# A minibinder for a molybdopterin-binding domain protein

The surface covered by the binder was a stretch of β-strands flanked by loops and a short helix, with a mix of aromatic and charged side chains. It belonged to an oxidoreductase molybdopterin-binding domain-containing protein from Gammaproteobacteria.

Target sequence: MRSAYIPGLASGLLMLSLFFGAQAAELRPSDASPSSDTTPVLTIRDHGERQRLSLADIEAAGLYESRFRHFEGPEGRFLGVRLTSLLDEHDISGFQRVRLVAEDGYTVFLNPDELRQKAYLLVTRLDGEPIPRDAFGPLMLVVPEDAEAVMDGHPSMTQWIWGIVELQAL

The starting design was a helical minibinder of 86 residues: MEKIRNFLEERYSEELVELLMDLLKNRGNFEDQEEIEKPIKKAMELFKENGGDVEEIKEYAKELSGDEKNKETVSDLKYLLRIFAR

Co-folded model of the target and the binder:
């Protein structure tokens, strides 16, 4: 609903711009075609084994999408795979935690309980396009169900890592 | 290295500077989430207490961008910005 009426309040131009604030994001299966890009972008390490995955390899785990505004500014259609689906597709199980590392060394850990409690989306594309490495690329981790709440600062955005280049099962 | 320490020392308490330099030194080498969360939480508290302004860090990173000899310092500054993103 319109939150303000032009006749009863100040500038209507200001009120129109405010309506596009962050909203709770729905995560749904995507109709997008999986990427055919075979350029390696993610290193996976598990039990001393190392493999490198391309966007094509990652997106084969099943595409989901969500529309929201990221607290760092990007807004649009975030396309990716569920992190749990990626792990399952590559037979990664029995871990106590997953370590994600960004190109600049920023690091987060997720345990199996956290992965089960919320939908962690490993984002490969924004508005249909791969994410540039000199911005937030190659990969971002987001939690669409928390997108509105993190804009208000209520759950920590510490797990919202971007620039991801490495995943390690530990 | 020296550039980022000088930038921080000009603006923040000795306690905050050393904590941030330790985070930069050990990035990528942490073994669990608690090792990351404790110093980050402390750094955020100190930053707020010091009246810290993320825009100063953003402006410095922007100023250094575009010159390849500053690539490591810009990466360091971007890492710090992730810590203070709220």
């Amino acid at each position: 609903m319109r939150s303000a009426y032009i006749p009863g309040l100040a500038s209507g131009l200001l009120m129109l711009s405010l309506f596009f604030g962050a909203q709770a994001a729905e995560l749904r299966p995507s109709d997008a075609s999986p990427s055919s890009d075979t350029t390696p972008v993610l290193t996976i390490r598990d039990h001393g084994e190392r493999q490198r995955l391309s966007l094509a390899d990652i997106e084969a785990a099943g595409l989901y999408e969500s529309r929201f505004r990221h607290f760092e500014g990007p807004e649009g259609r975030f396309l990716g795979v569920r992190l749990t689906s990626l792990l399952d597709e590559h037979d990664i199980s029995g871990f106590q935690r997953v370590r994600l590392v960004a190109e600049d060394g920023y690091t987060v850990f997720l345990n199996p309980d956290e992965l089960r409690q919320k939908a962690y989306l490993l984002v490969t594309r924004l508005d249909g396009e791969p994410i540039p490495r000199d911005a937030f690329g190659p990969l971002m981790l987001v939690v669409p169900e928390d997108a509105e709440a993190v804009m208000d600062g209520h759950p920590s955005m510490t797990q919202w890592i971007w620039g991801i280049v490495e995943l390690q099962a530990l | 290295m020296e550039k980022i320490r000088n930038f921080l020392e000009e603006r923040y308490s000795e306690e905050l500077v050393e904590l941030l330099m330790d985070l930069l030194k050990n990035r990528g080498n942490f073994e669990d989430q608690e090792e990351i969360e404790k110093p980050i939480k402390k750094a955020m508290e100190l930053f707020k207490e010091n009246g810290g302004d993320v825009e100063e860090i953003k402006e410095y990173a922007k100023e250094l961008s575009g010159d390849e000899k500053n690539k490591e310092t810009v990466s360091d500054l971007k890492y710090l910005l992730r810590i203070f993103a709220r």

All structures and binding effects were computed with a model rather than measured. Each candidate carried mutations in the binder and was compared with its parent, the best design up to that point.

## E31H and Y79L

The binder's Glu31, in a loop, made a backbone hydrogen bond to target Arg97, while Tyr79, in its fifth helix, rested on target Gly105 and Tyr106. The computed verdict on E31H with Y79L was weaker binding than the parent's. His31 kept the bond, but Leu79 reached only Tyr106, and binder Gly28 lost its backbone bond to Gly105. A leucine may have covered this strand less well than a ring, though neither mutation was tested alone.

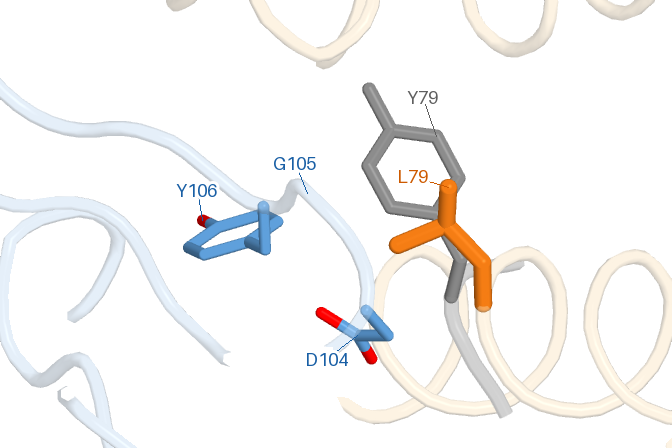
Y79L beside target Asp104, Gly105 and Tyr106, with the old side chain gray, the new one orange and the target's residues blue. These views use one predicted model apiece and draw its polar contacts as dashes; the description keeps to bonds found in a majority of the models.

## R27W and R86V

The binder's loop residue Arg27 lay against target Gly105, and its terminal Arg86 against target Met157. When R27W and R86V were made, predicted binding went down. Trp27 hydrogen-bonded to the Gly105 backbone and touched target Tyr106 and Thr107, and Val86 still met Met157. However, binder Gly28 lost its bonds to target Arg99 and Gly105, so the bulky indole may have displaced the loop.

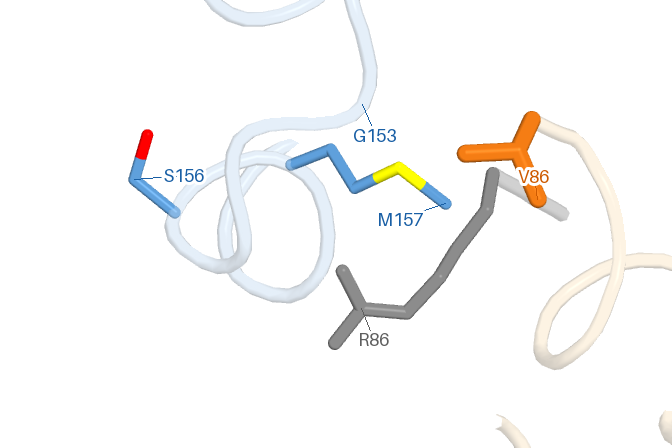
R86V near target Gly153, Ser156 and Met157.

## R82Q

Arg82, in the binder's fifth helix, formed a salt bridge with target Asp104, leaned on target Tyr106 and Trp162, and hydrogen-bonded to the Trp162 backbone. In the model, R82Q left the binder far better at binding, and this candidate became the parent.

Gln82 kept the aromatic contacts and the backbone bond, and replaced the salt bridge with a hydrogen bond to Asp104. Binder Arg27 gained a bond to the Asp104 backbone. The shorter, neutral amide probably fitted better between the aromatic residues, where a charged group would be costly to strip of water.

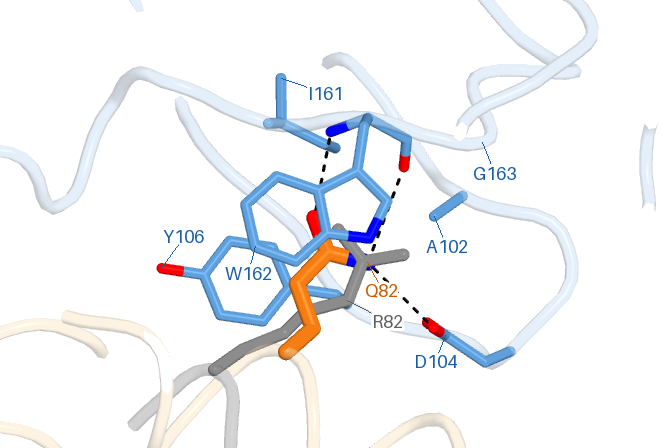
R82Q among target Asp104, Tyr106 and Trp162.

## R27K

The binder's Arg27 now bonded to the backbone of target Asp104 and touched Gly105. The R27K variant was expected to bind about as tightly as the parent, which was retained. Lys27 preserved both contacts, suggesting that either long, basic side chain could serve.

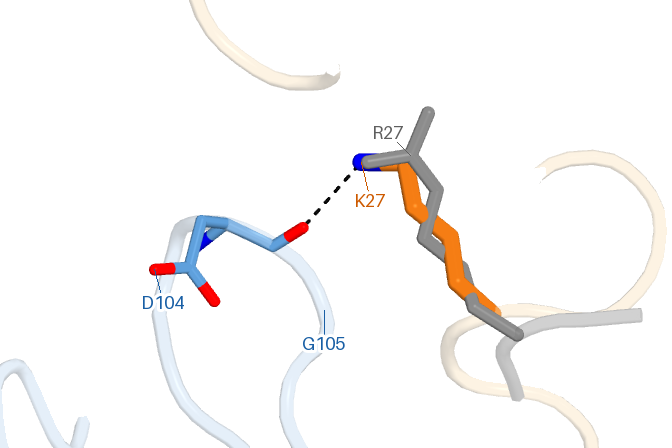
R27K next to target Asp104 and Gly105.

## R86F

In this parent, binder Arg86 lay among target Phe71, Tyr106, Met157 and Trp162, with hydrogen bonds to Tyr106 and the backbones of Met157 and Trp160. The binder with R86F underperformed the parent in the prediction. Phe86 touched many of the same residues but made no hydrogen bonds. A rigid ring may have suited this recess less well than a flexible chain.

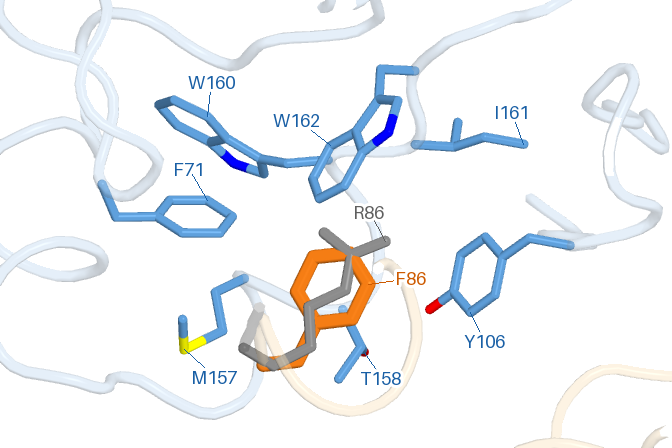
R86F among target Phe71, Tyr106, Met157, Trp160 and Trp162.

## Q33L

Gln33, in the binder's third helix, touched target Val108 and Gln159 and hydrogen-bonded to the Phe109 backbone. On balance, Q33L looked neutral for predicted binding and was not adopted. Leu33 gave up the bond and settled against Phe109. Nearby gains, including a salt bridge from binder Asp32 to target Arg97, may have offset the losses.

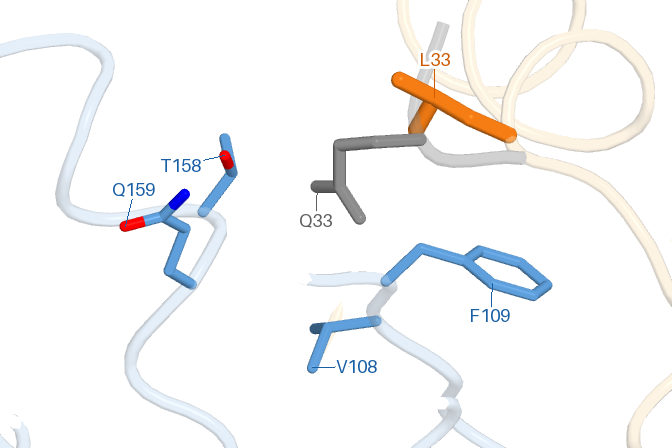
Q33L near target Val108, Phe109 and Gln159.

## E31D and R86E

The binder's Glu31 held target Arg97 by a backbone bond and a salt bridge, and its Arg86 filled the aromatic recess. Set against the parent, E31D with R86E was computed to be far worse. The binder adopted a different pose, in which Asp31 paired with target Arg45 and Arg99 and Glu86 had no stable contact. A carboxylate was probably a poor partner for the recess's rings and backbone carbonyls, although the shortening at 31 may have contributed.

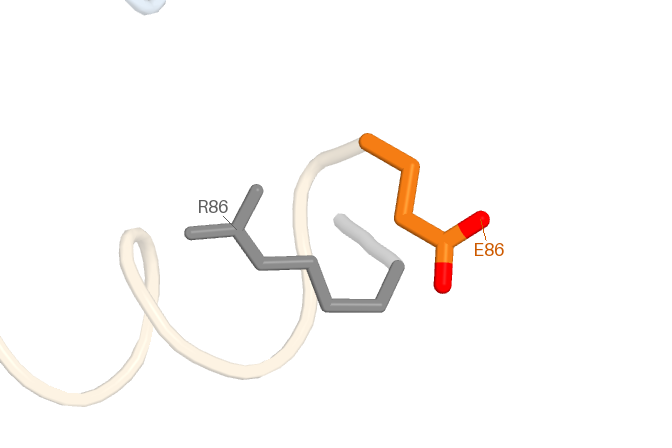
R86E, with the old binder laid onto the new pose and no target residue close enough to draw.

## F30L and Y79F

The binder's loop residue Phe30 only grazed target Phe109, whereas its Tyr79 covered target Asp104, Gly105 and Tyr106. With F30L and Y79F introduced, modelled affinity fell. Both new residues kept their predecessors' contacts, and binder Gln33 left target Gln159. These small differences did not explain the decline or assign it to either mutation.

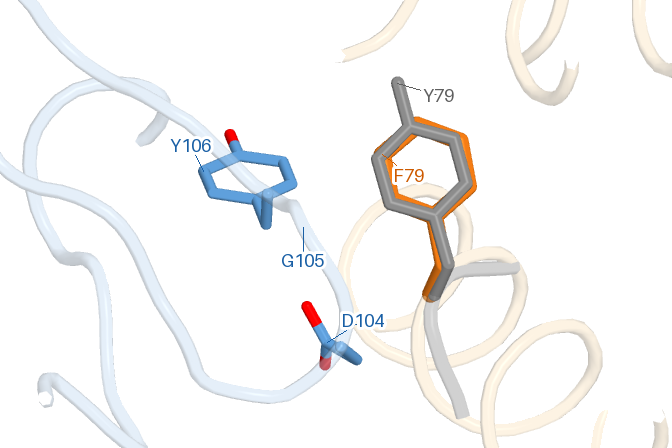
Y79F over target Asp104, Gly105 and Tyr106.

## K78R

Lys78, in the binder's fifth helix, rested against target Asp104. In the model, K78R left binding no better or worse, so lysine stayed. Arg78 reached instead to the backbones of target Arg133, Asp134 and Ala135. Its hydrogen bonds there apparently traded evenly for the old contact.

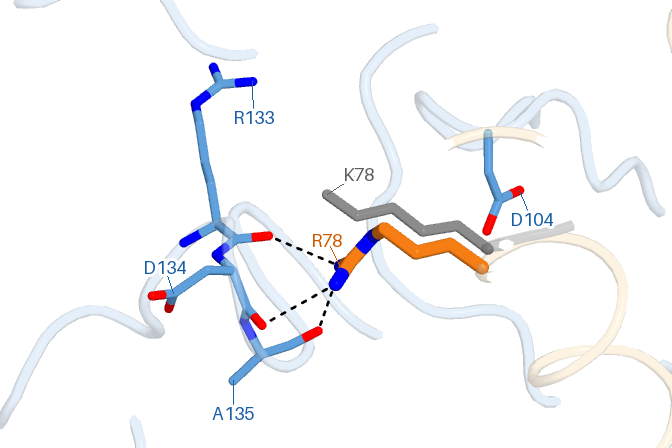
K78R near target Asp104, Arg133, Asp134 and Ala135.

## D32S and Q82R

The binder's loop residue Asp32 brushed target Arg97 and Phe109, while its Gln82 bonded to target Asp104 and the Trp162 backbone. The variant with D32S and Q82R was expected to bind far more weakly than the parent. Ser32 remained peripheral. Arg82 restored the salt bridge, but binder Lys78 and Tyr79 lost touch with Asp104, as though the longer side chain crowded its neighbors out.

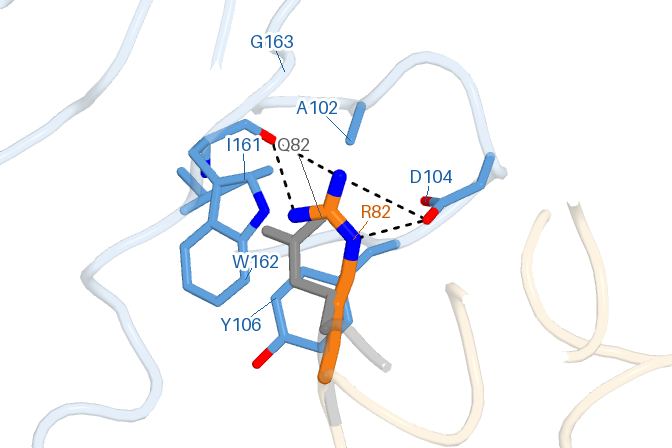
Q82R among target Asp104, Tyr106 and Trp162.

## E37T

Glu37, in the binder's third helix, touched target Thr158. The binder with E37T matched the parent in predicted affinity and did not replace it. Thr37 made no lasting contact, which implied that the original one contributed little.

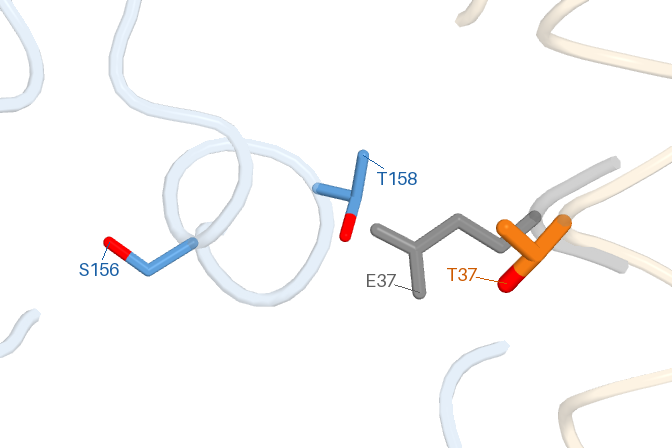
E37T near target Ser156 and Thr158.

## E37D and R86M

The binder's Glu37 again started against target Thr158, and its Arg86 in the recess by target Tyr106 and Trp162. Overall, E37D with R86M looked like an even exchange in the model, and the parent stood. Asp37 lost contact, while Met86 nestled against target Phe71, Tyr106, Thr158 and Trp162 without hydrogen bonds. Since phenylalanine had fared worse, length and flexibility seemed to matter more at 86 than those bonds.

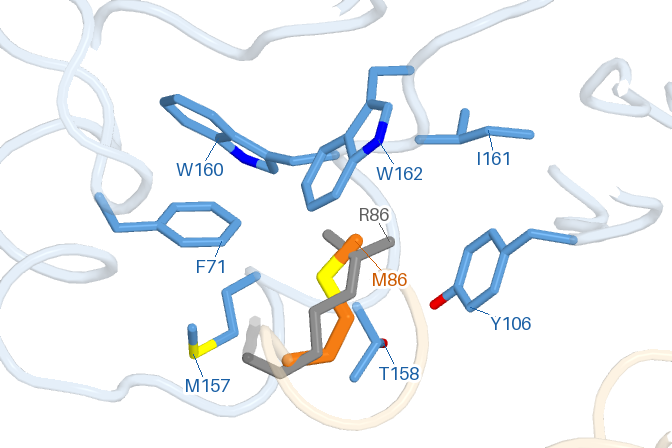
R86M among target Phe71, Tyr106, Thr158 and Trp162.

## D22S and Q82R

Asp22, in the binder's second helix, had no steady partner on the target, whereas binder Gln82 sat among target Asp104, Tyr106 and Trp162. The computed result for D22S with Q82R was far below the parent's. Ser22 stayed clear of the interface. Arg82 formed its salt bridge, but binder Lys78 and Tyr79 again left Asp104, and binder Ile83 left Tyr106. The repeated pattern pointed to arginine as the likely cause.

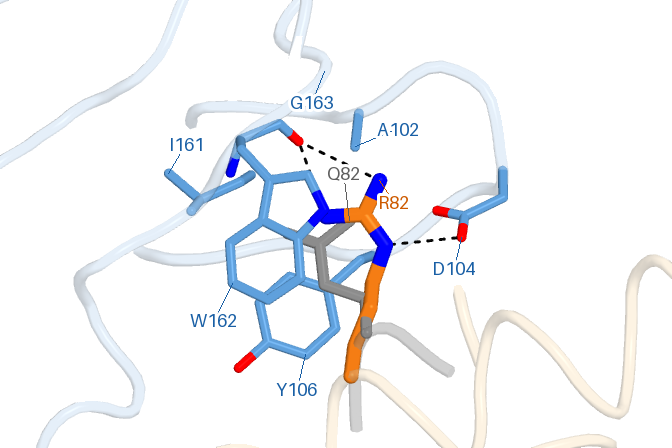
Q82R beside target Asp104, Tyr106 and Trp162.

## E31K

The binder's Glu31 engaged target Arg97 through both its backbone and its charge. When E31K was made, predicted binding held level, and the parent was kept. Lys31 lost the salt bridge but retained the backbone bond, so the charge pairing appeared dispensable.

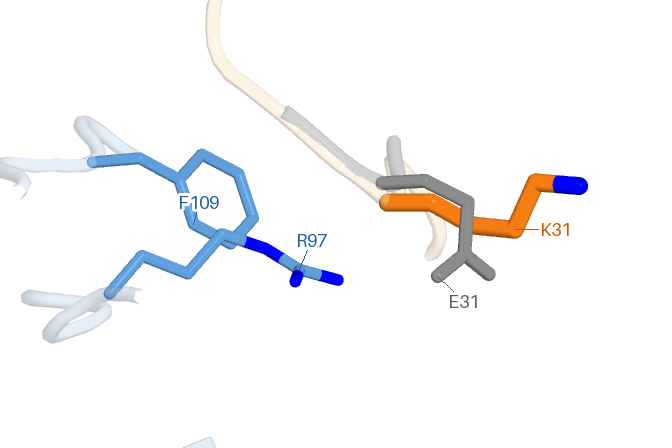
E31K near target Arg97 and Phe109.

## G28L and S75L

The binder's loop residue Gly28 lay only loosely against target Arg99 and Thr107, and Ser75, in its fifth helix, scarcely reached target Glu103 and Asp104. In the model, G28L with S75L left the binder better at binding, and both mutations passed into a new parent.

Leu28 made a backbone hydrogen bond to Arg99 and rested on target Gly105, while Leu75 lay against Glu103 and Asp104. The larger side chains plausibly filled gaps at the rim, where even acidic residues offer carbon atoms to pack against. Their separate contributions were not resolved.

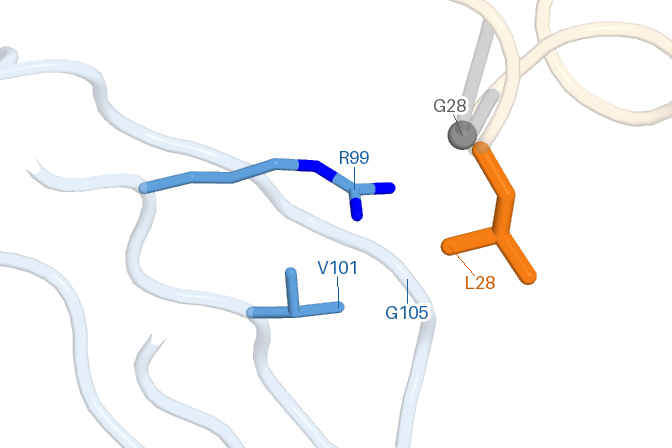
G28L near target Arg99, Val101 and Gly105.

## K78A

The binder's Lys78 still lay against target Asp104. The K78A variant was expected to bind far more weakly than the parent. The model could not place it reliably, leaving no contacts to interpret. Because arginine had been tolerated, a long, positive side chain probably mattered near this acidic patch.

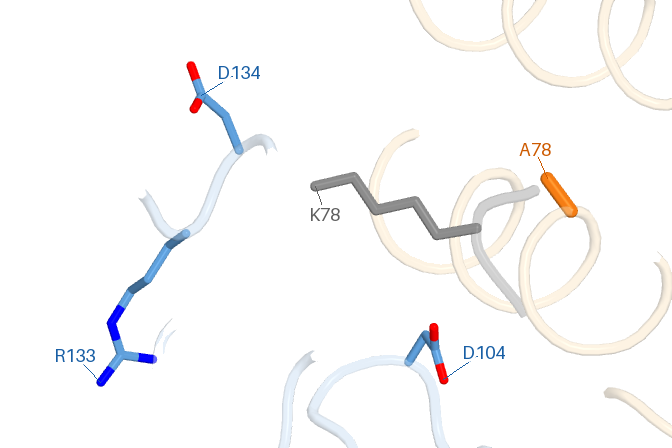
K78A, laid onto the earlier design's pose, near target Asp104, Arg133 and Asp134.

## L75N and R86F

The binder's Leu75 covered target Glu103 and Asp104, and its Arg86 bonded to target Tyr106 and the Trp160 backbone. The binder with L75N and R86F fell far short of the parent in the prediction. Asn75 hardly met the acidic pair, and Phe86 touched target Phe71, Met157 and Thr158 but missed Tyr106 and Trp162. Looser packing at both sites may have compounded the penalty seen with R86F alone.

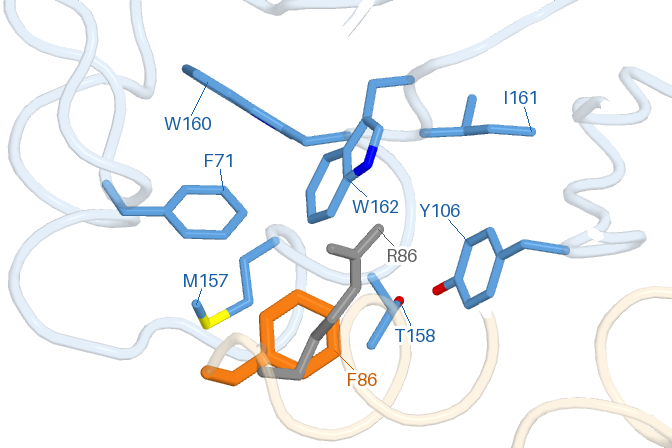
R86F near target Phe71, Tyr106, Met157, Thr158 and Trp162.

## K78A and I83V

In the binder's fifth helix, Lys78 touched target Asp104 and Ile83 touched target Tyr106. The mutant with K78A and I83V looked like a large step backward in predicted binding. Its placement on the target was again uncertain. K78A had done this alone, so little could be learned about Val83.

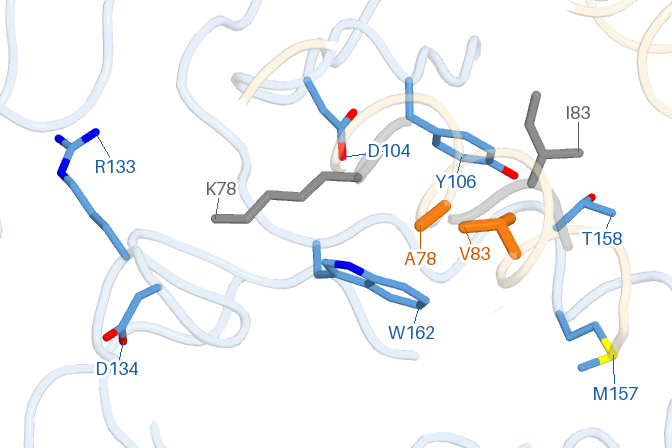
K78A and I83V, laid onto the earlier design's pose, near target Asp104, Tyr106 and Trp162.

## What the target wanted from a binder

The best design carried G28L, S75L and R82Q, and was predicted to bind far better than the start, with a confidently modelled interface.

Its sequence was: MEKIRNFLEERYSEELVELLMDLLKNRLNFEDQEEIEKPIKKAMELFKENGGDVEEIKEYAKELSGDEKNKETVLDLKYLLQIFAR

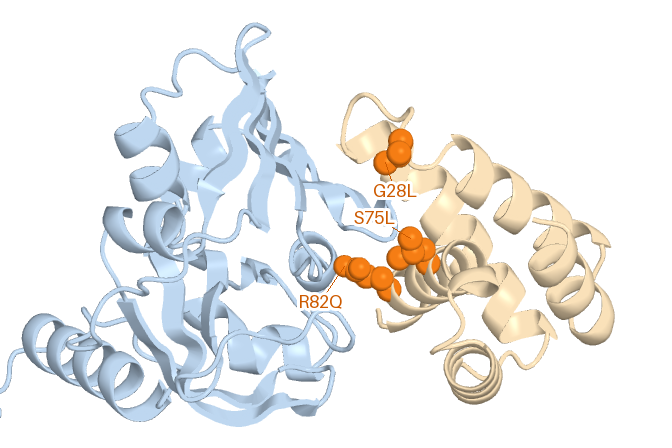
The whole final complex, with the target pale blue, the binder pale orange and the side chains that differ from the start as orange spheres.

The interface centered on target Asp104, Gly105, Tyr106 and Trp162, engaged by the binder's fifth helix and terminal residue. There the predictions favored glutamine at binder position 82, a long basic residue at 78, and a long, flexible arginine or methionine at 86. Tyr79 and Ile83 seemed worth keeping, though neither was changed alone.

Toward the rim, the predictions favored leucines at binder positions 28 and 75 as a pair, and arginine or lysine at 27. Binder positions 31, 33 and 37 tolerated the single changes tried. The substitutions to avoid were arginine at 82, despite its salt bridge, alanine at 78, and phenylalanine or probably an acid at 86.